Engineer: An arginine sits on a strand of this site, with an aspartate nearby. It belongs to our target, a pyridoxamine 5'-phosphate oxidase family protein from Georgenia yuyongxinii, possibly just one domain of it.

The target sequence: MSIKVEVAELGAAMAEHDFAYLLSPGQERPHVVALVPRLVGGELVLDSPGRSALALAGDHPAVTLVFPPRQASGFTLIVDGVVRAVDAESDSSGVPTLTVVPAHAILHRPAVRTS

The starting nanobody, our first template: QVQLVESGGGLVQAGGSLRLSCAASGFTSRITYMRWYRQAPGKEREWVAAIEVRTDDTYYADSVKGRFTISRDNAKNTVYLQMNSLKPEDTAVYYCNVITQSEEHGVETYWGQGTQVTVSA

Predicted complex (target, then binder):
């Protein structure tokens, strides 16, 4: 079951979840790291994404963020986006960041029975 | 050691107001979100409101928009929930929740013990 999430609703959907996995495309398999995205001006800012995610962003800017549900009955938030900016050393934040422009967002729940 | 201490719960008549507080202490990792959840008897715990600590952006569940306001004290790791126009449907145990991120420990979540809010008809 999938429900489209509009940009105006993305902030509340993100805030309801605990964290996201950032999936960065790799050569054979994706790189995965857990982090807490923040929404700034309609874009996703990813603090401290790790050296691999920073390195992959240049050649592989299409990424996915997967926010797992807190409870088995909850929805997974899945955000597809494109890295617009890589800041390996940010004086303003004190940590490296990726900035991701969201392209698509959905709330997804596995097809389960019981009601 | 990490502690989350809620206060301000109680019994109130419909249409009334309450202000909840949650004092967070002992955190060594960066707090990213401070949140309120609630759980009514026989129901799943549900998200109520959140504040993103670096931007102070606030977010609300549809059921409380316009009636509840989340805020925090920037000098203290304390989050508040101002609850106005309370309804019997708001009766629940309210839980404070904190999410942290650090290089060493990754993402962690923390819960308070909860404070009871009861709204009588």
């Amino acid at each position: 079951m999938s429900i489209k999430v509009e940009v105006a609703e993305l902030g509340a959907a993100m805030a309801e979840h605990d964290f996201a996995y950032l999936l960065s495309p790799g050569q054979e398999r994706p790189h995965v790291v857990a982090l807490v995205p923040r929404l700034v001006g309609g874009e996703l800012v990813l603090d401290s994404p790790g050296r691999s995610a920073l390195a992959l962003a240049g050649d592989h800017p299409a990424v996915t963020l997967v926010f797992p549900p807190r409870q088995a009955s909850g929805f997974t938030l899945i955000v597809d986006g494109v890295v617009r900016a890589v800041d390996a050393e940010s004086d303003s934040s004190g940590v490296p960041t990726l900035t991701v422009v969201p392209a698509h967002a959905i709330l997804h729940r596995p097809a389960v029975r019981t009601s | 050691q990490v502690q989350l201490v809620e206060s301000g719960g109680g019994l109130v008549q419909a249409g009334g107001s309450l202000r909840l507080s949650c004092a967070a202490s002992g955190f060594t990792s960066r707090i990213t979100y401070m949140r309120w959840y609630r759980q009514a008897p026989g129901k799943e715990r549900e998200w109520v409101a959140a504040i993103e600590v670096r931007t102070d952006d606030t977010y609300y569940a549809d059921s409380v928009k316009g009636r509840f306001t989340i805020s925090r004290d920037n000098a203290k790791n304390t989050v508040y929930l101002q609850m106005n126009s309370l309804k019997p449907e708001d009766t629940a145990v309210y839980y404070c929740n904190v999410i942290t991120q650090s290089e060493e420990h990754g993402v962690e979540t923390y819960w308070g013990q909860g404070t009871q809010v009861t709204v009588s008809a």

Analyst: That is the target's Arg38, near Asp47, with each chain numbered sequentially rather than by an antibody scheme. All structures and binding outcomes here are computed, not measured.

Engineer: The binder's Glu52, in CDR2, rests against Arg38. Is E52Q likely to hurt the interaction?

Analyst: Yes, it likely does. Gln52 keeps that contact and adds a hydrogen bond to the target's Leu39 backbone. Perhaps the lost negative charge was offsetting the repulsion between Arg38 and the binder's Arg54.

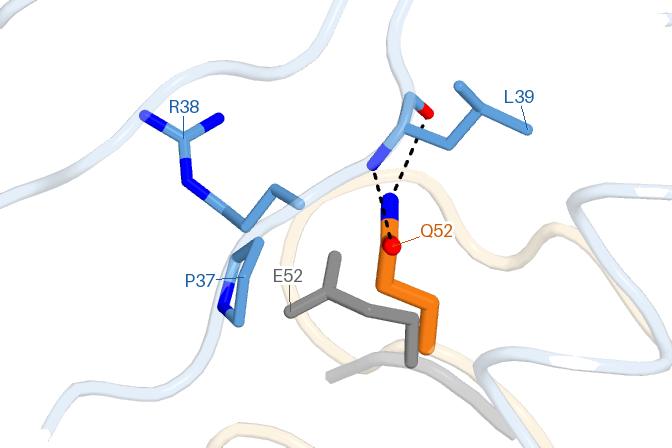
E52Q beside target Pro37, Arg38 and Leu39, with the old side chain gray, the new one orange and the target's residues blue. In every panel, a dashed line is a polar contact in that particular model; the text goes by what most predictions agree on, which may be fewer bonds.

Engineer: Glu103, in the binder's CDR3, hydrogen-bonds to the target's Ser48. Is E103A expected to enhance or reduce affinity?

Analyst: It is expected to reduce it sharply, and the variant has no reliable placement on the target. Alanine cannot make that bond, which may anchor the loop.

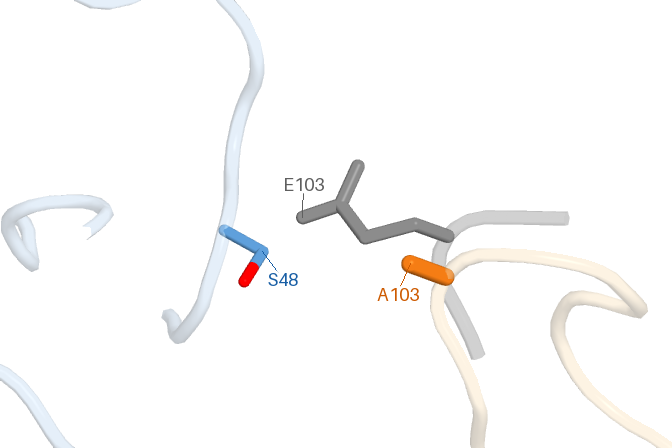
E103A near target Ser48.

Engineer: Our CDR2 Arg54 forms a salt bridge with Asp47 but also lies against the like-charged Arg38. What's the binding verdict on R54S?

Analyst: Favorable: stronger predicted binding, so this becomes the template. Ser54 only grazes Arg38, while the binder's Arg30 comes near that arginine and Glu103 settles against Ser48. Relieving crowding and repulsion at 54 apparently outweighs the salt bridge.

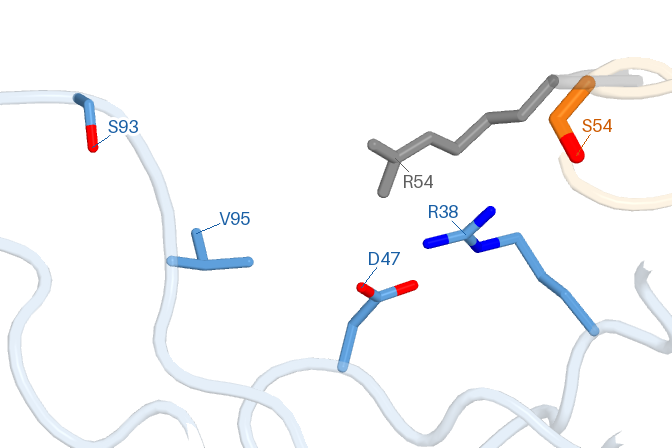
R54S with target Arg38, Asp47, Ser93 and Val95.

Engineer: Ala50, also in CDR2, just brushes Ala15 on the target's helix. Would A50L be an upgrade?

Analyst: No, a large predicted downgrade, with no trustworthy binding geometry. There is probably too little room against the helix for leucine.

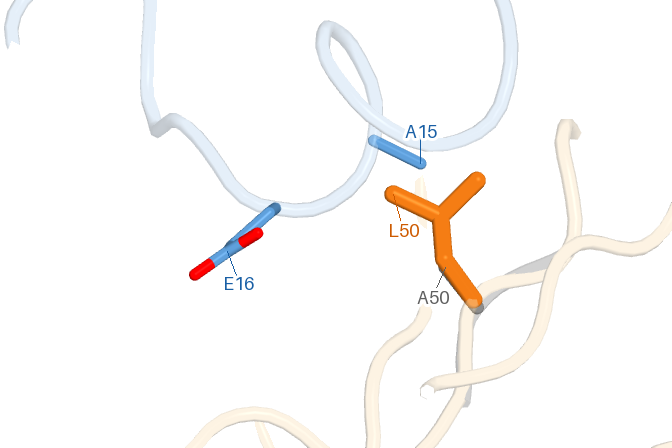
A50L laid onto the earlier pose, beside target Ala15 and Glu16.

Engineer: Our Ser54 makes only glancing contact with Arg38. Give me a call on S54H: keep, cut or indifferent?

Analyst: Cut; predicted binding worsens. Histidine makes fuller contact with Arg38, but its bulk may restrict where that long side chain can lie.

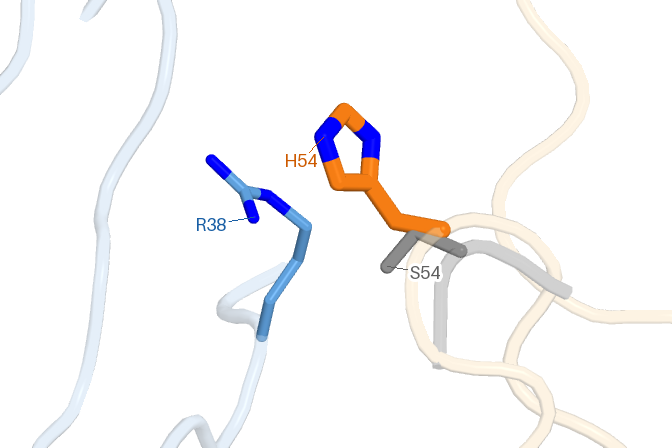
S54H beside target Arg38.

Engineer: Thr109, in CDR3, sits against the target's Asp18. Is T109R likely to hurt?

Analyst: Yes, it likely hurts badly, and the complex becomes uncertain. Arginine might seem a partner for Asp18, but it could crowd the spot and add positive charge near the target's Arg70 and the binder's Arg35.

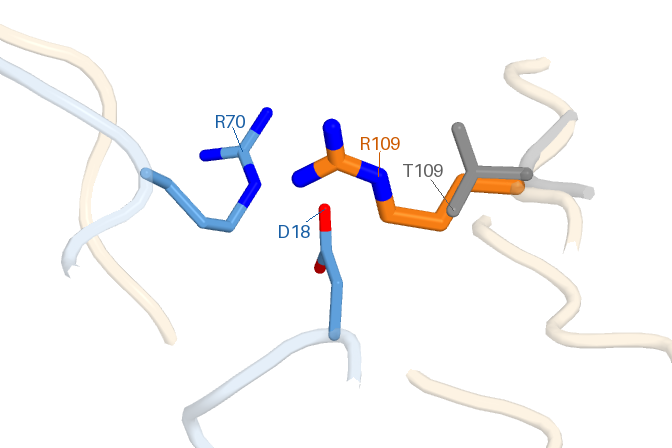
T109R laid onto the earlier pose, with target Asp18 and Arg70.

Engineer: That Arg35, in CDR1, hydrogen-bonds to the target backbone at Ala15, Glu16 and His17, forms a salt bridge with Asp18 and lies near Arg70. Should R35T enhance or reduce affinity?

Analyst: A steep reduction is expected, with no dependable binding mode. Backbone carbonyls at the end of a helix welcome a positive hydrogen-bond donor, and threonine is neutral and probably too short to reach them.

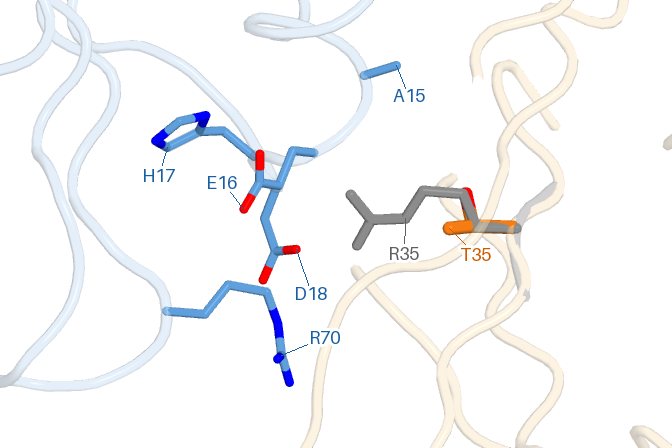
R35T laid onto the earlier pose, with target Ala15 through Asp18 and Arg70.

Engineer: Our CDR3 Val107 nestles against the target's Phe19, Leu35 and Val36. What's the verdict on V107G?

Analyst: Unfavorable: much weaker predicted binding, and no convincing fit. Glycine presumably leaves this hydrophobic patch uncovered and may loosen the loop too.

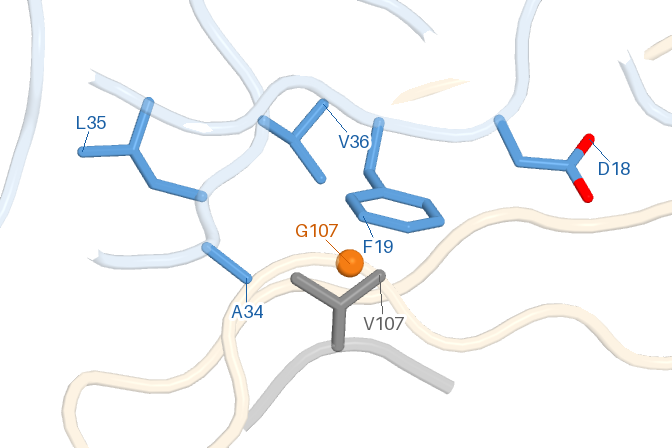
V107G laid onto the earlier pose, with target Phe19, Leu35 and Val36.

Engineer: In the Ser54 template, Glu52 hardly touches Arg38. Suppose we swap in E52Q here. Is that an upgrade?

Analyst: Yes, a predicted upgrade, and the template now carries R54S/E52Q. Gln52 lies against Arg38 and bonds to the Leu39 backbone, just as before. With Arg54 gone, the negative charge may be less useful, letting the hydrogen bond pay off. The same edit can go either way depending on its neighbors.

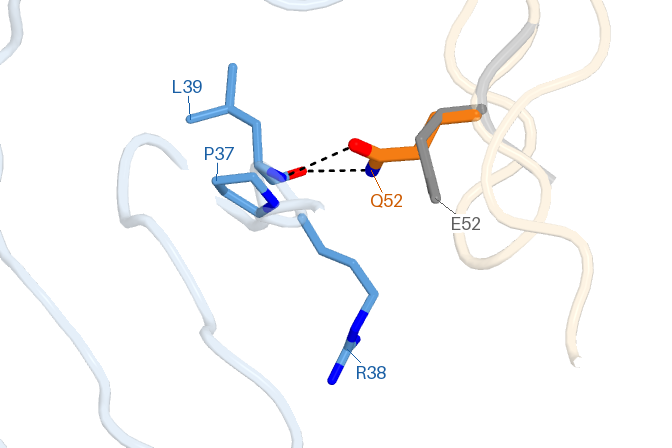
E52Q in the Ser54 template, beside target Pro37, Arg38 and Leu39.

Engineer: Tyr33, in CDR1, contacts the target's Ala15 and Val36. Keep, cut or indifferent on Y33F?

Analyst: Cut; predicted binding worsens greatly. Phenylalanine keeps both contacts, though the binder's Arg35 loses its bond to the Glu16 backbone. The hydroxyl seems to matter, but the contacts don't clearly explain so large a drop.

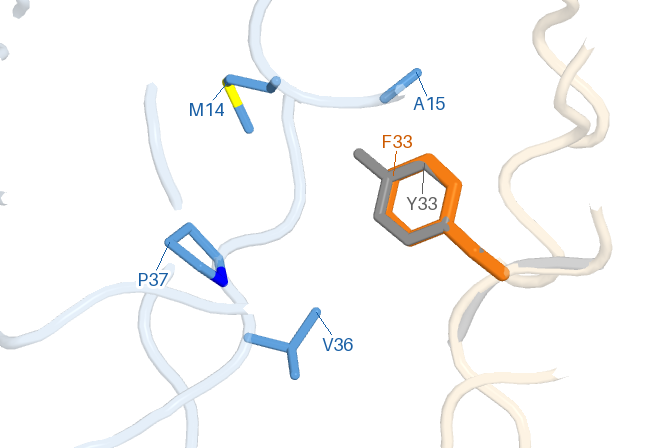
Y33F among target Met14, Ala15, Val36 and Pro37.

Engineer: Back to our Ser54, at the fringe of Arg38. Is S54W likely to hurt?

Analyst: Yes, it probably weakens binding. Tryptophan leans on Arg38, and the binder's Gln101 gains packing against Val36, yet more contact doesn't help. Arginine, histidine and tryptophan all trail serine, suggesting that this position favors something small.

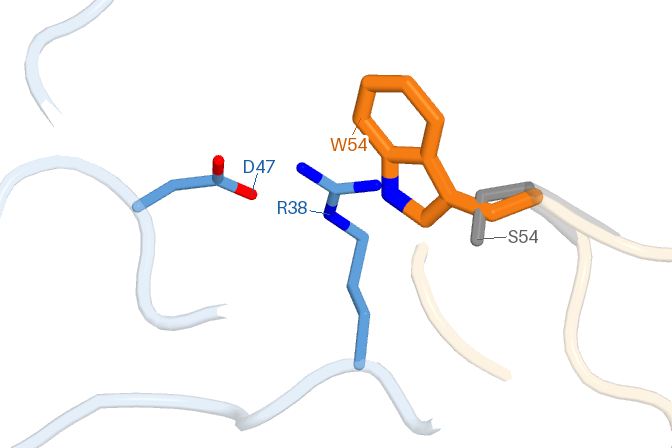
S54W with target Arg38 and Asp47.

Engineer: Gln101, in CDR3, touches the target's Leu35 and hydrogen-bonds to the backbone of Val36 and Asp47. Is Q101F expected to be enhancing or reducing?

Analyst: It is expected to be neither, so the template stands. Phenylalanine gives up the hydrogen bonds and lies against Leu35, Val36 and Ser48, while the binder's Thr109 leaves Asp18. The added packing may roughly repay the lost bonds.

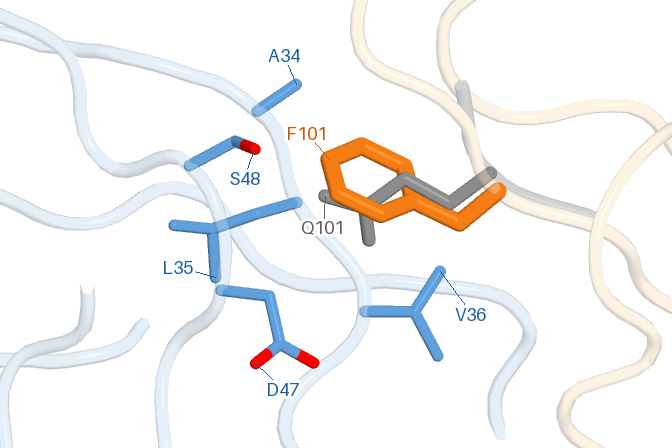
Q101F with target Leu35, Val36, Asp47 and Ser48.

Engineer: Our Arg35 engages the backbone from Ala15 to His17 and pairs with Asp18, near Arg70. What's the verdict on R35K?

Analyst: Indifferent: no real change in predicted binding, and arginine stays. Lysine keeps the Ala15 and His17 bonds but loses the Glu16 bond, the salt bridge and the close approach to Arg70. Thr109 also leaves Asp18. A long, positive donor reaching the backbone may matter more than the salt bridge.

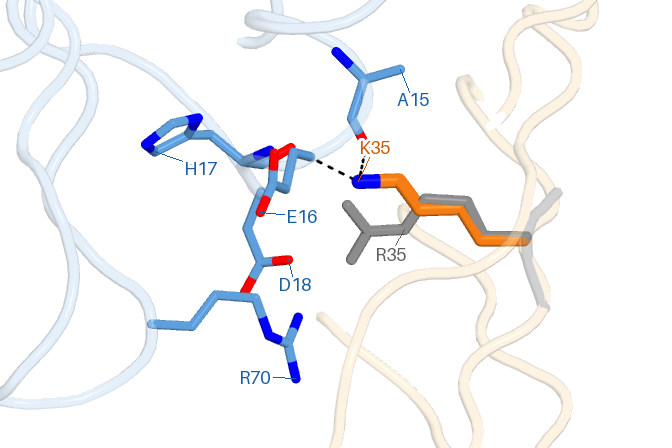
R35K with target Ala15 through Asp18 and Arg70.

Engineer: Ile99, in CDR3, rests on the target's Asp18. Would swapping in I99F be an upgrade?

Analyst: No, a severe predicted downgrade, leaving the binder's position in doubt. A rigid ring may not fit where isoleucine does.

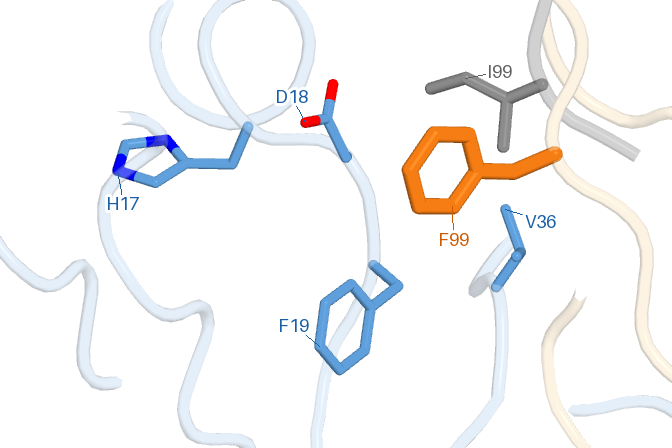
I99F near target His17, Asp18, Phe19 and Val36.

Engineer: Our Tyr33 spans Ala15 and Val36. What's your call on Y33P?

Analyst: Cut; predicted binding falls a long way, and no credible complex emerges. Proline removes the aromatic ring and may distort the backbone. Like phenylalanine, it also lacks the hydroxyl.

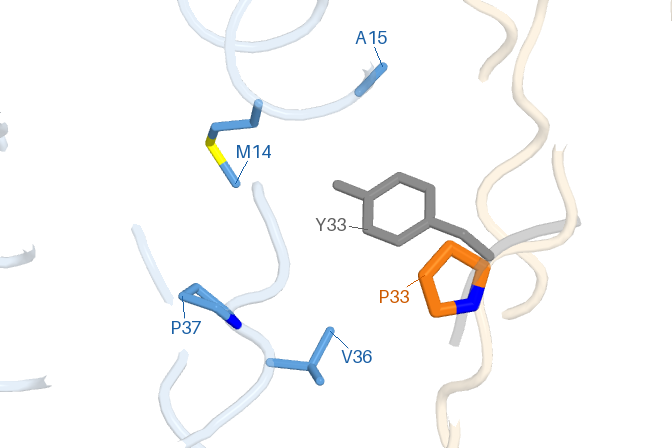
Y33P among target Met14, Ala15, Val36 and Pro37.

Engineer: Our Val107 covers Phe19, Leu35 and Val36. Is V107L likely to hurt?

Analyst: Yes, it likely hurts a great deal, and the docking becomes unreliable. Leucine is hydrophobic too, but longer and differently branched. Together with the glycine variant, this suggests a spot closely matched to valine's size and shape.

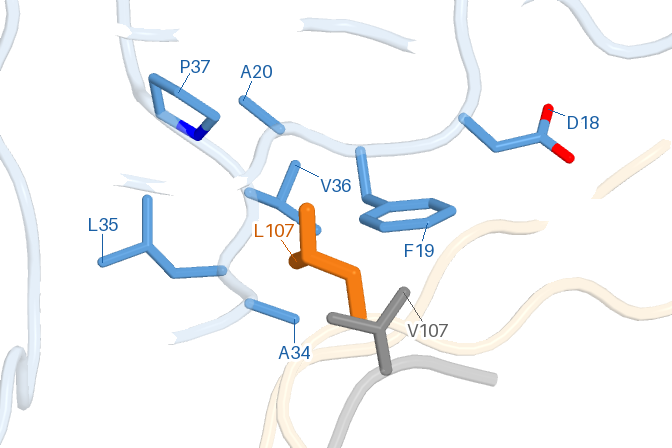
V107L laid onto the earlier pose, with target Phe19, Leu35, Val36 and their neighbors.

Engineer: Thr32, in CDR1, touches the target's Val36. Do you expect T32Y to enhance or reduce affinity?

Analyst: It is expected to enhance it, and it joins the template. Tyrosine keeps Val36, extends to Arg38 and hydrogen-bonds to Asp47. The binder's Arg30 now lies against Arg38, and Ile99 against Val36. The ring probably fills open space while delivering its hydroxyl to the aspartate.

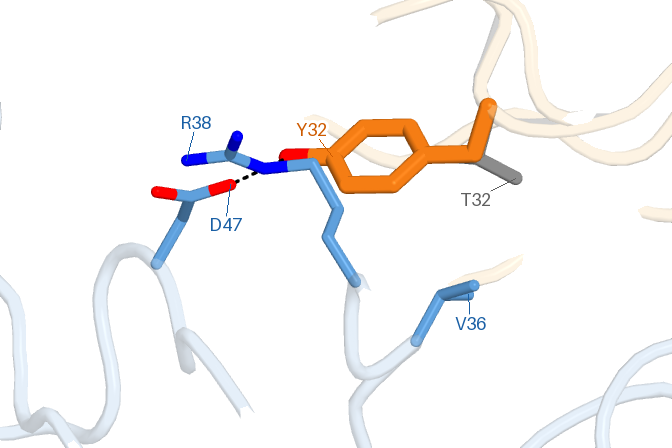
T32Y with target Val36, Arg38 and Asp47.

Engineer: In this template, our Arg35 bonds to the Ala15 and His17 backbone and pairs with Asp18, still near Arg70. What's the verdict on R35H?

Analyst: Unfavorable: far weaker predicted binding, with no well-defined arrangement. Histidine is shorter and mostly neutral, so it probably lacks the reach and charge that arginine and lysine share.

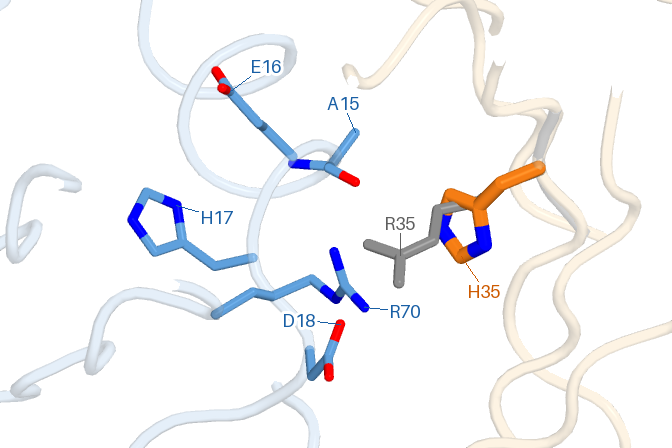
R35H laid onto the earlier pose, with target Ala15 through Asp18 and Arg70.

Engineer: Which design comes out best overall?

Analyst: The one carrying T32Y/E52Q/R54S. It is predicted to bind far better than the start, with a confidently modelled interface.

Its sequence: QVQLVESGGGLVQAGGSLRLSCAASGFTSRIYYMRWYRQAPGKEREWVAAIQVSTDDTYYADSVKGRFTISRDNAKNTVYLQMNSLKPEDTAVYYCNVITQSEEHGVETYWGQGTQVTVSA

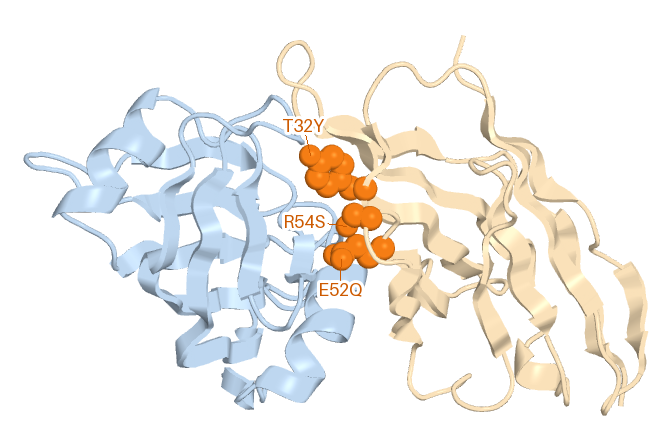
The whole final complex, with the target pale blue, the binder pale orange and the side chains that differ from the start as orange spheres.

Engineer: So what does this target want from a binder?

Analyst: The predictions favor a long, positive donor at binder position 35, arginine or lysine, facing the target's Ala15 and His17 backbone. They favor tyrosine at 33 across Ala15 and Val36, valine at 107 on the Phe19 patch, isoleucine at 99 and glutamate at 103 for Ser48. Position 101 accepts glutamine or phenylalanine. The binder's Tyr37, Trp47 and Tyr59 line the helix, and Trp111 meets Arg70, but these are untested.

All the predicted gains lie around the target's Arg38 and Asp47: tyrosine at 32, a small residue at 54 and, once serine is there, glutamine at 52 to reach the Leu39 backbone. The predictions argue against added bulk at 50, 54, 99 and 107, arginine at 109, short neutral residues at 35, and stripping the side chain from 103 or 107. Even conservative edits such as Y33F and V107L are predicted to be costly.